# Editing a nanobody against a Bdellovibrio HPt protein

The target is an HPt domain-containing protein from Bdellovibrio, possibly just one domain of it. The site is a helical surface where charged side chains border hydrophobic ones.

Target sequence: MSGMTVPLDAKQKYLSRRLAELAKIQEMAHAPDWEFVIKVGHQIKGNAKTFEFPSLSHLGARLEEAGNVKDPHLLKDVCDELQANLESLNQNLTSSV

Starting nanobody: QVQLVESGGGLVQAGGSLRLSCTASGYTAIILDMAWYRQAPGKERELVAAINIFGSAKYADSVKGRFTISRDNTKNTVSLQMDSLKPEDTAVYYCNAEGLVLSSDDLEDFWGQGTQVTVSS

Predicted starting complex, target first:
């Protein structure tokens, strides 16, 4: 285990990846790819804290749940909240630089 | 696979402007960072500008203040506005995209075939 902080560029790439995946999920909202939703949710749940974004972990779990139950209302609510959080976290990173 | 198609190159006099455009297509990858590189005869390919999905851009020192990169995430299109062009900007310009390949969950770089920009003195 490393005591090193995560580099800024790695944190920025993490957020960029998650926003791009979210955009794809939202494009398919009328006929969702539930396996992809589960995969993305599971990854965020499992690794967001490691990238120093602990606030995203519960959203990852909710996204995974939306995929497991195939609930389009939960999916929309989680995606809206996740998008807002990703944008806010990215703004905080660029403001601190 | 992701395909990148560049357009907008050509011949222009020094001090002039050109706008390059590039569209990424392909449903097998999610596009993350997009960039423009250039290669002049006898030189190594160099980064000109890059932009992430949030719109944060970075530039080579030689083009700062003259070139502006932008993107349209809904179309996966990246553009490079090139103002105050110099003969030293003459090169083949290549579109680059970093994409997440869905089948392998790996990041890969994808390249266009390039578009010629020639700046005459």
């Amino acid at each position: 285990m490393s005591g090193m902080t995560v580099p800024l560029d790695a944190k920025q790439k993490y957020l960029s990846r998650r926003l791009a995946e979210l955009a794809k999920i939202q494009e398919m909202a009328h006929a969702p790819d539930w396996e992809f939703v589960i995969k993305v949710g599971h990854q965020i749940k499992g690794n967001a804290k490691t990238f120093e974004f602990p606030s995203l972990s519960h959203l990852g779990a909710r996204l995974e749940e939306a995929g497991n139950v195939k609930d389009p209302h939960l999916l929309k609510d989680v995606c809206d909240e996740l998008q807002a959080n990703l944008e806010s976290l990215n703004q905080n990173l660029t403001s601190s630089v | 696979q992701v395909q990148l198609v560049e357009s907008g190159g050509g011949l222009v006099q020094a001090g002039g402007s050109l706008r390059l455009s590039c569209t990424a297509s392909g449903y097998t990858a999610i596009i993350l960072d997009m960039a423009w590189y250039r290669q002049a005869p006898g030189k190594e390919r160099e980064l000109v500008a890059a932009i992430n999905i949030f719109g944060s851009a970075k530039y080579a020192d030689s083009v700062k203040g003259r070139f502006t990169i932008s993107r349209d995430n809904t179309k996966n299109t990246v553009s490079l506005q090139m103002d105050s062009l110099k003969p030293e900007d003459t090169a083949v310009y290549y579109c680059n995209a970093e994409g997440l390949v869905l089948s392998s969950d790996d990041l890969e770089d994808f390249w266009g075939q390039g578009t010629q920009v020639t700046v005459s003195s």

All structures and binding outcomes here come from computation, not experiment. Numbering runs sequentially along each chain, without an antibody scheme. Each mutant is built on and compared with the working design, the best so far, and its edits are dropped unless noted.

## 1. I31N, F54D, L102F

For this mutant, predicted affinity falls relative to the starting design. F54 in CDR2 normally rests against target L15, S16, L19 and N90, and aspartate plausibly suits that partly greasy patch poorly. I31 only grazes target A20, while L102 meets target F36. The mutant cannot be placed reliably, so the cause stays uncertain.

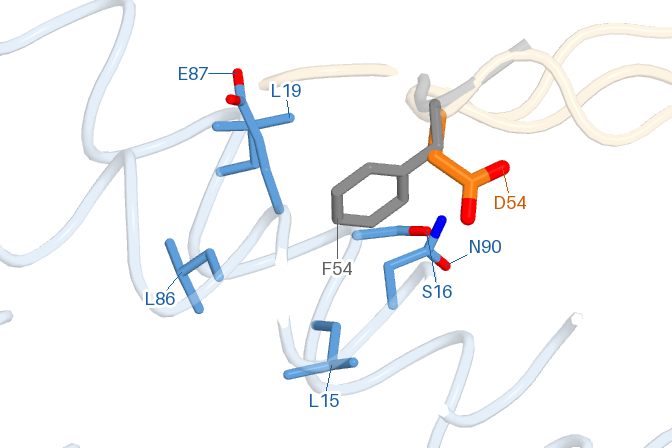
F54D laid onto the earlier pose near target L15, L19 and N90, with the old side chain gray, the new one orange and target residues blue. Here and below, any dashes link polar atoms that lie close in one sampled model; a bond that most other predictions lack is treated as absent in the text.

## 2. N52H, I53Y

N52H with I53Y gives a far worse predicted binder. In CDR2, N52 skims target S16, and I53 sits against S16, L19 and A20. Two rings may be too bulky this close to the helix, though no dependable pose emerges to show it.

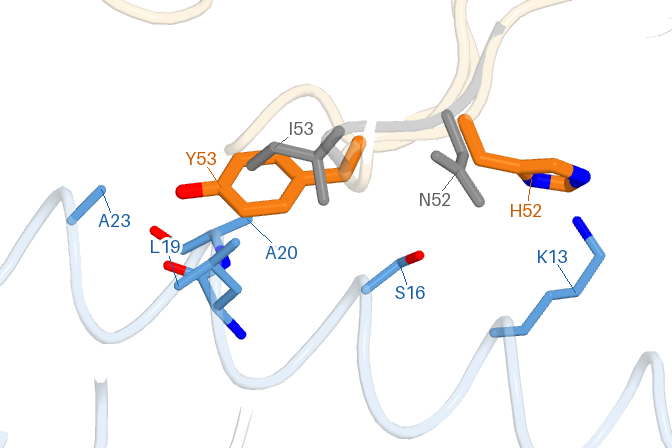
N52H and I53Y laid onto the earlier pose beside target S16, L19 and A20.

## 3. V101L, L102F

Modelled binding after these CDR3 edits improves greatly, and the mutant becomes the working design. V101 has no lasting contact, whereas L101 hydrogen-bonds through its backbone to target K24. Position 102 leaves target F36 and, as phenylalanine, lies against K24, E27 and M28. Binder I30 also shifts from target E21 and F36 to A23. The loops appear to settle differently, but neither edit is isolated.

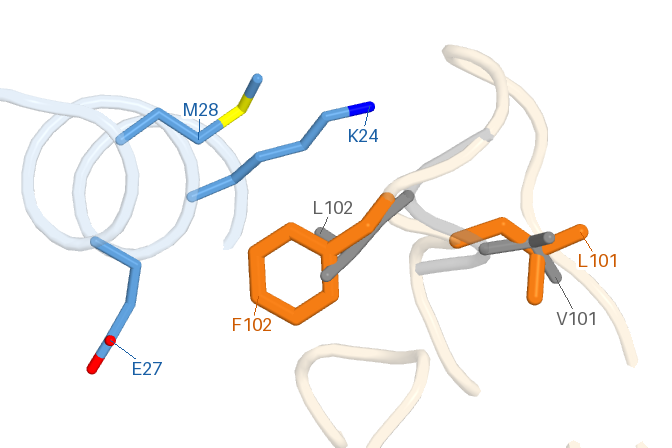
V101L and L102F by target K24, E27 and M28, with the old binder laid onto the new pose.

## 4. D33Y, N52F

The prediction for this pair is strongly unfavorable. Binder D33 in CDR1 forms a salt bridge with target K13, which tyrosine cannot replace. N52F again puts a ring beside target S16. Lost charge or crowding could be responsible, as the mutant has no trustworthy pose.

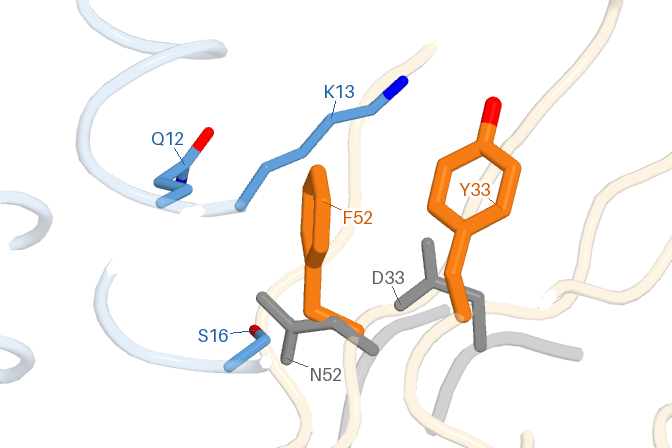
D33Y and N52F near target Q12, K13 and S16.

## 5. L32A, S56T, D105T

For this mutant, computed affinity rises, and all three edits enter the working design. In CDR2, T56 turns serine's glancing contacts into a hydrogen bond with target N90 and packing against T94, suiting a side chain with both hydroxyl and methyl groups. In CDR3, T105 stays against target F36 and K39, with a hydrogen bond replacing the K39 salt bridge.

A32 in CDR1 loses leucine's contact with target R17 and only brushes A20, while binder D106 gains a salt bridge to R17. The smaller residue may make room, but credit belongs to the set.

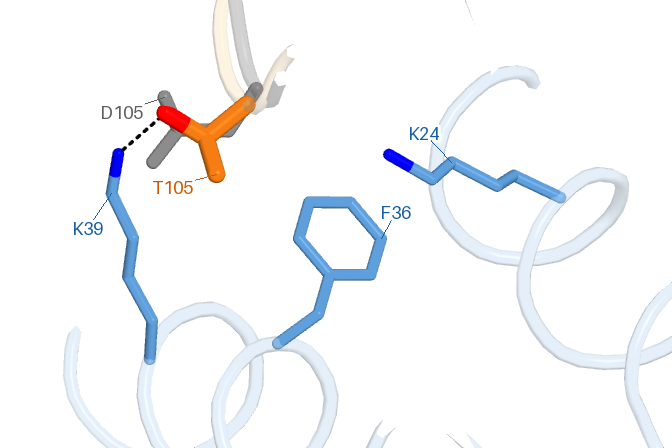
D105T with target K24, F36 and K39.

## 6. I30Y, T105N, L107S

This combination makes a much worse predicted binder. I30 in CDR1 fits against target A20, A23 and K24, but tyrosine only skims A20 and E27. N105 exchanges the target F36 and K39 contacts for a backbone hydrogen bond to R17, and S107 largely loses leucine's contact with R17. Weaker nonpolar packing at all three positions is a likely explanation.

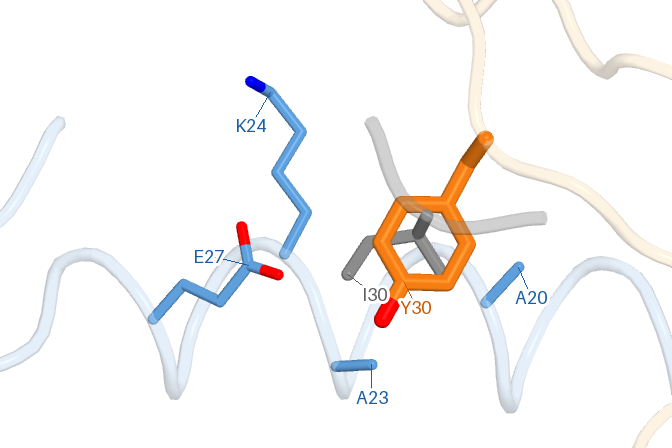
I30Y beside target A20, A23, K24 and E27.

## 7. F54M, L101V

Modelled binding after these edits deteriorates sharply. F54 spans target L15, L19, L86, E87 and N90, while methionine keeps only L19 and E87. Neighboring binder I53 loses target S16 and A20, and reverting to V101 removes that position's backbone hydrogen bond to K24. A flexible chain seems a poor substitute for the broad ring, though the reversion may matter too.

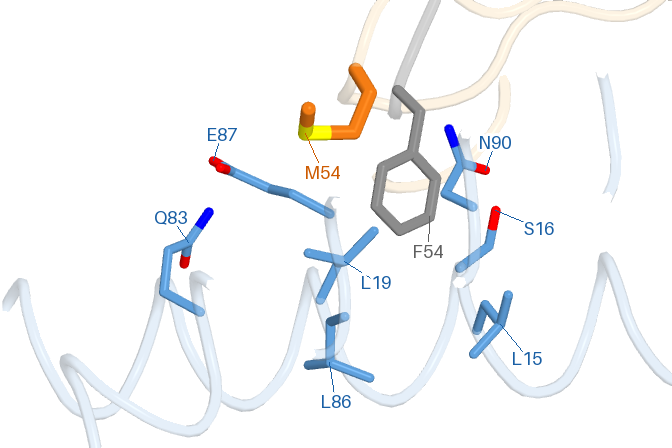
F54M among target L15, L19, L86, E87 and N90.

## 8. F102L, D106E

These CDR3 edits have essentially no predicted effect, so the working design stands. Leucine keeps phenylalanine's backbone hydrogen bond to target K24 and its contacts with K24 and E27, suggesting the ring is dispensable. The longer E106 retains the salt bridge to target R17 and also reaches K39, without a net gain.

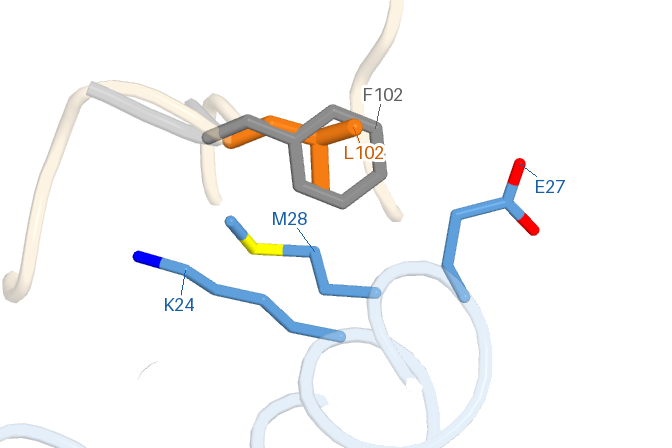
F102L next to target K24, E27 and M28.

## 9. F54V, F102V

For the double valine mutant, expected affinity falls. V54 touches only target L19, and binder I53 again loses S16 and A20. V102 keeps the backbone hydrogen bond to target K24 but no longer packs against K24 or E27. Valine is probably too short to cover either surface.

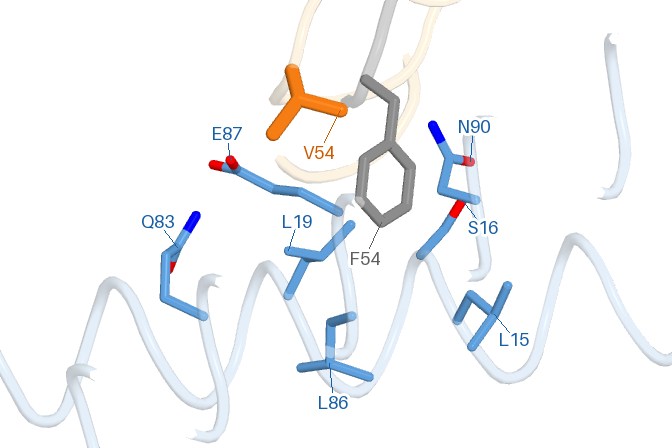
F54V facing target L15, L19, L86, E87 and N90.

## 10. D33S, K58L

D33S with K58L yields a worse predicted binder. S33 loses the salt bridge to target K13 and the hydrogen bond to S16, and L58 in CDR2 loses the salt bridge to target D9. Binder E98 also swings from K13 to R17, while D106 lets go of R17. Disrupted charge pairing probably explains the decline.

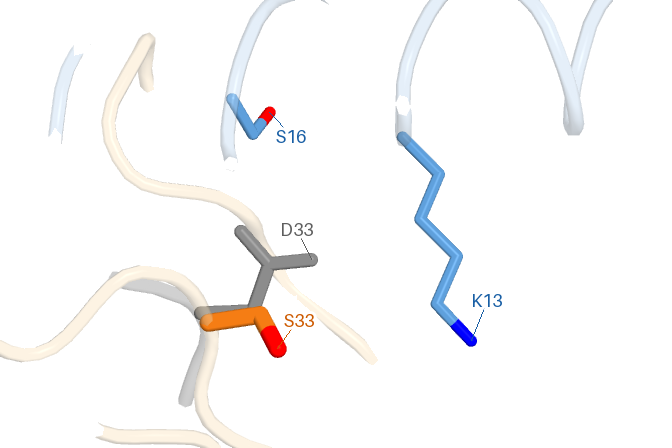
D33S near target K13 and S16.

## 11. N52G, D106E

Computed binding after these edits deteriorates badly, and no reliable pose remains. D106E, at the salt bridge to target R17, is tolerated in mutant 8, so suspicion falls on N52G. Asparagine only lightly contacts target S16 and N90, but glycine may leave CDR2 too flexible to hold I53 and F54 in place.

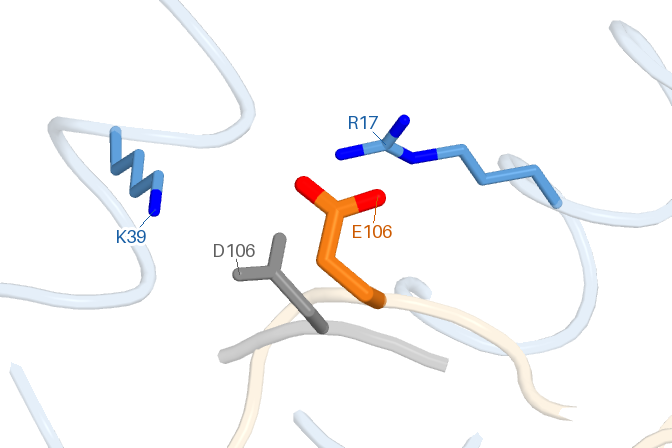
D106E with target R17 and K39.

## 12. I30R, N52L, T56S

This set is predicted to be highly unfavorable. R30 brings a long, positive side chain to the contact with target A20, A23 and K24. L52 removes a polar group near target S16, and S56 removes a methyl near T94. Any could contribute, since the mutant's placement is unresolved.

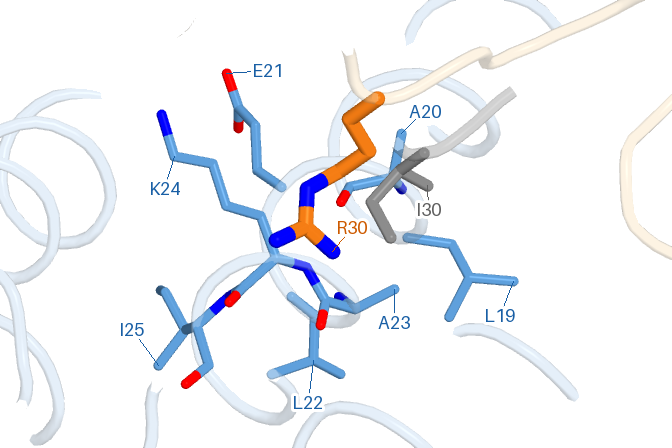
I30R laid onto the earlier pose by target A20, A23 and K24.

## 13. L100W, T105Q

For this CDR3 mutant, predicted affinity drops. Tryptophan keeps leucine's contacts with target E21 and K24 and adds R17, A20 and F36. Q105 stays against F36 but trades K39 for a hydrogen bond to the target's own D33. Meanwhile, binder T56 loses target N90 and T94, so the added bulk may shift the nanobody at a cost elsewhere.

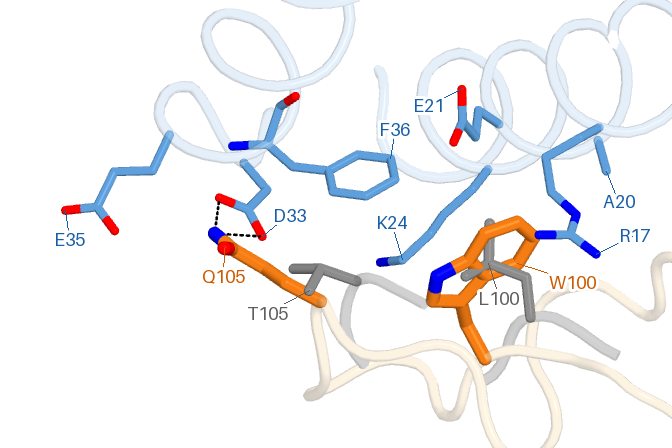
L100W and T105Q among target R17, E21, K24, D33 and F36.

## 14. D33A, E98F, F102L

Together these give a weaker modelled binder. A33 loses target K13 and S16, while F98 in CDR3 lies against K13 without pairing with its charge. Binder D106 also loses target R17. L102 still holds target K24 and is tolerated in mutant 8, so removing both acidic partners of K13 is the likelier cause.

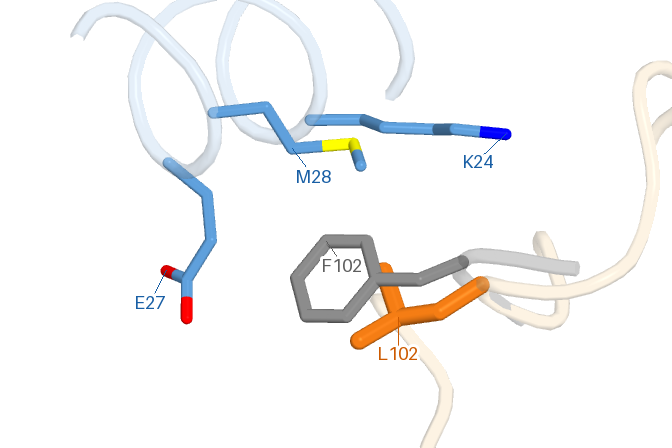
F102L beside target K24, E27 and M28.

## 15. I53Q, F54N, L101Q

Predicted binding after these edits deteriorates steeply. Polar amides replace the CDR2 side chains covering target L15, L19, A20 and L86, as well as the leucine whose backbone meets K24. Burying amides against nonpolar surface is probably costly, although there is no credible pose to inspect.

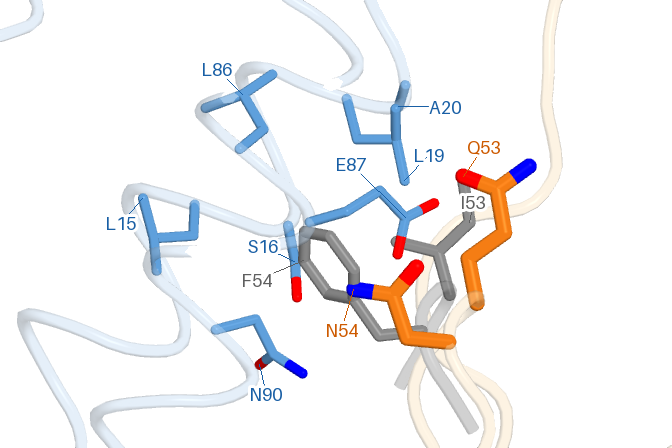
I53Q and F54N laid onto the earlier pose near target L15, L19, A20 and L86.

## 16. D33E, G99A

This pair is computed to be favorable and joins the working design. E33 preserves the salt bridge to target K13 with a longer reach. It gives up the hydrogen bond to target S16, which binder N52 now supplies. A99 has no stable target contact, just like glycine, but may stiffen CDR3. The edits' contributions cannot be separated.

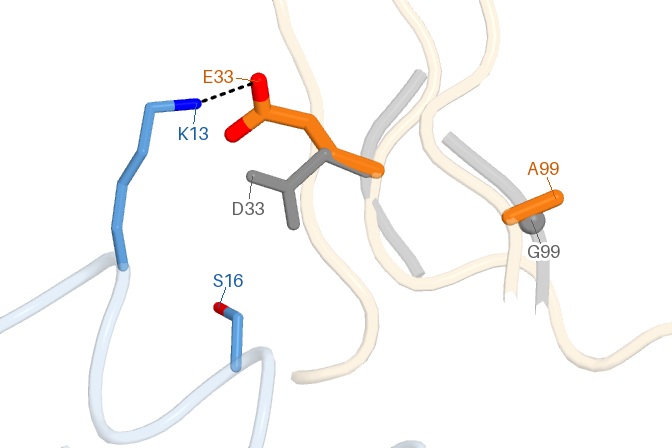
D33E and G99A with target K13 and S16.

## 17. A29F, M34F

For this mutant, predicted affinity stays about level, and the working design is unchanged. Neither CDR1 position makes lasting contact with the target before or after editing, so the added rings appear to have nothing to bind.

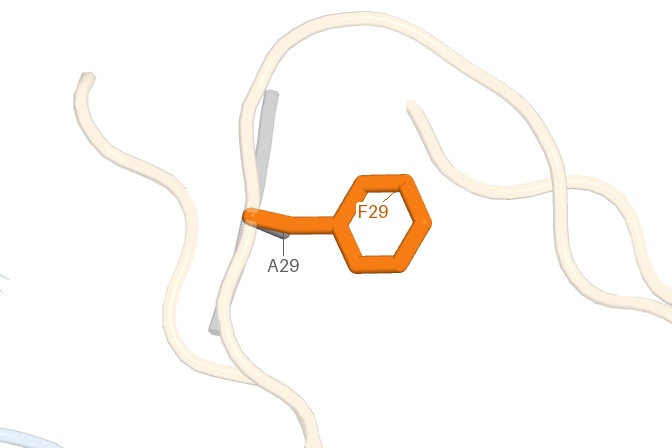
A29F, with no target residue close enough to draw.

## 18. D106P, L107S

These CDR3 edits produce a far worse predicted binder. Proline removes the salt bridges to target R17 and K39 and may distort the loop. S107 only grazes R17, where leucine lies against it. Binder T105 also loses packing with target K39, and T56 its hydrogen bond to N90, suggesting a wider loosening.

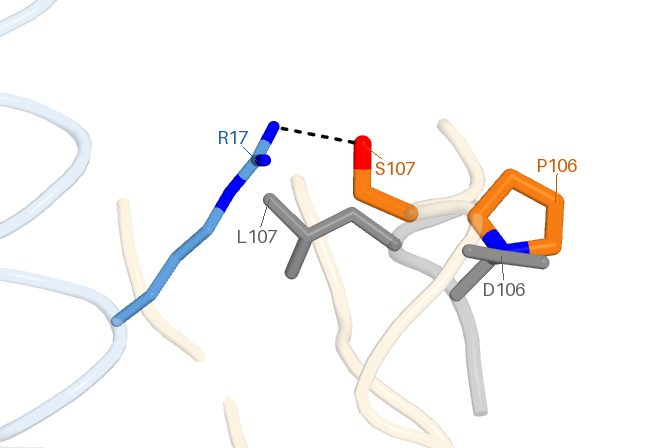
D106P and L107S near target R17, with the old binder laid onto the new pose.

## The resulting design

Mutant 16 is the best overall, with a confidently modelled interface and far better predicted binding than the start. It carries L32A, D33E, S56T, G99A, V101L, L102F and D105T.

Final sequence: QVQLVESGGGLVQAGGSLRLSCTASGYTAIIAEMAWYRQAPGKERELVAAINIFGTAKYADSVKGRFTISRDNTKNTVSLQMDSLKPEDTAVYYCNAEALLFSSTDLEDFWGQGTQVTVSS

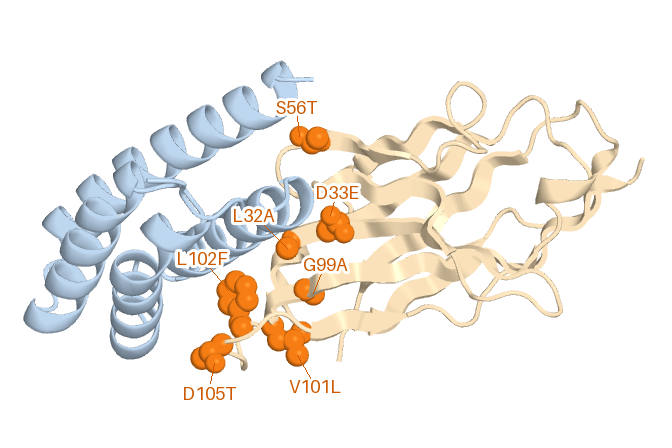
The whole final complex, with the target pale blue, the binder pale orange and side chains that differ from the start as orange spheres.

## What this target wants

The predictions favor hydrophobic cover along the helices: binder I30 against target A20, A23 and K24, I53 against L19 and A20, and a broad F54 across L15, L19 and L86. Near target E21, K24 and E27, they favor leucine at binder positions 100 and 101 and phenylalanine or leucine at 102.

Around that core, they favor acids at binder 33 and 98 for target K13, an acid at 106 for R17 and K39, and lysine at 58 for D9. Binder L107 rests against target R17, while T56 and T105 combine packing with hydrogen bonds to target N90 and K39, respectively.

The models argue against small or polar replacements at 54, removing the paired charges, and added bulk at 30, 53 or 100. Binder N52 is also best kept, as every mutant replacing it fares far worse in prediction. Because the edits come in groups, these preferences remain inferences.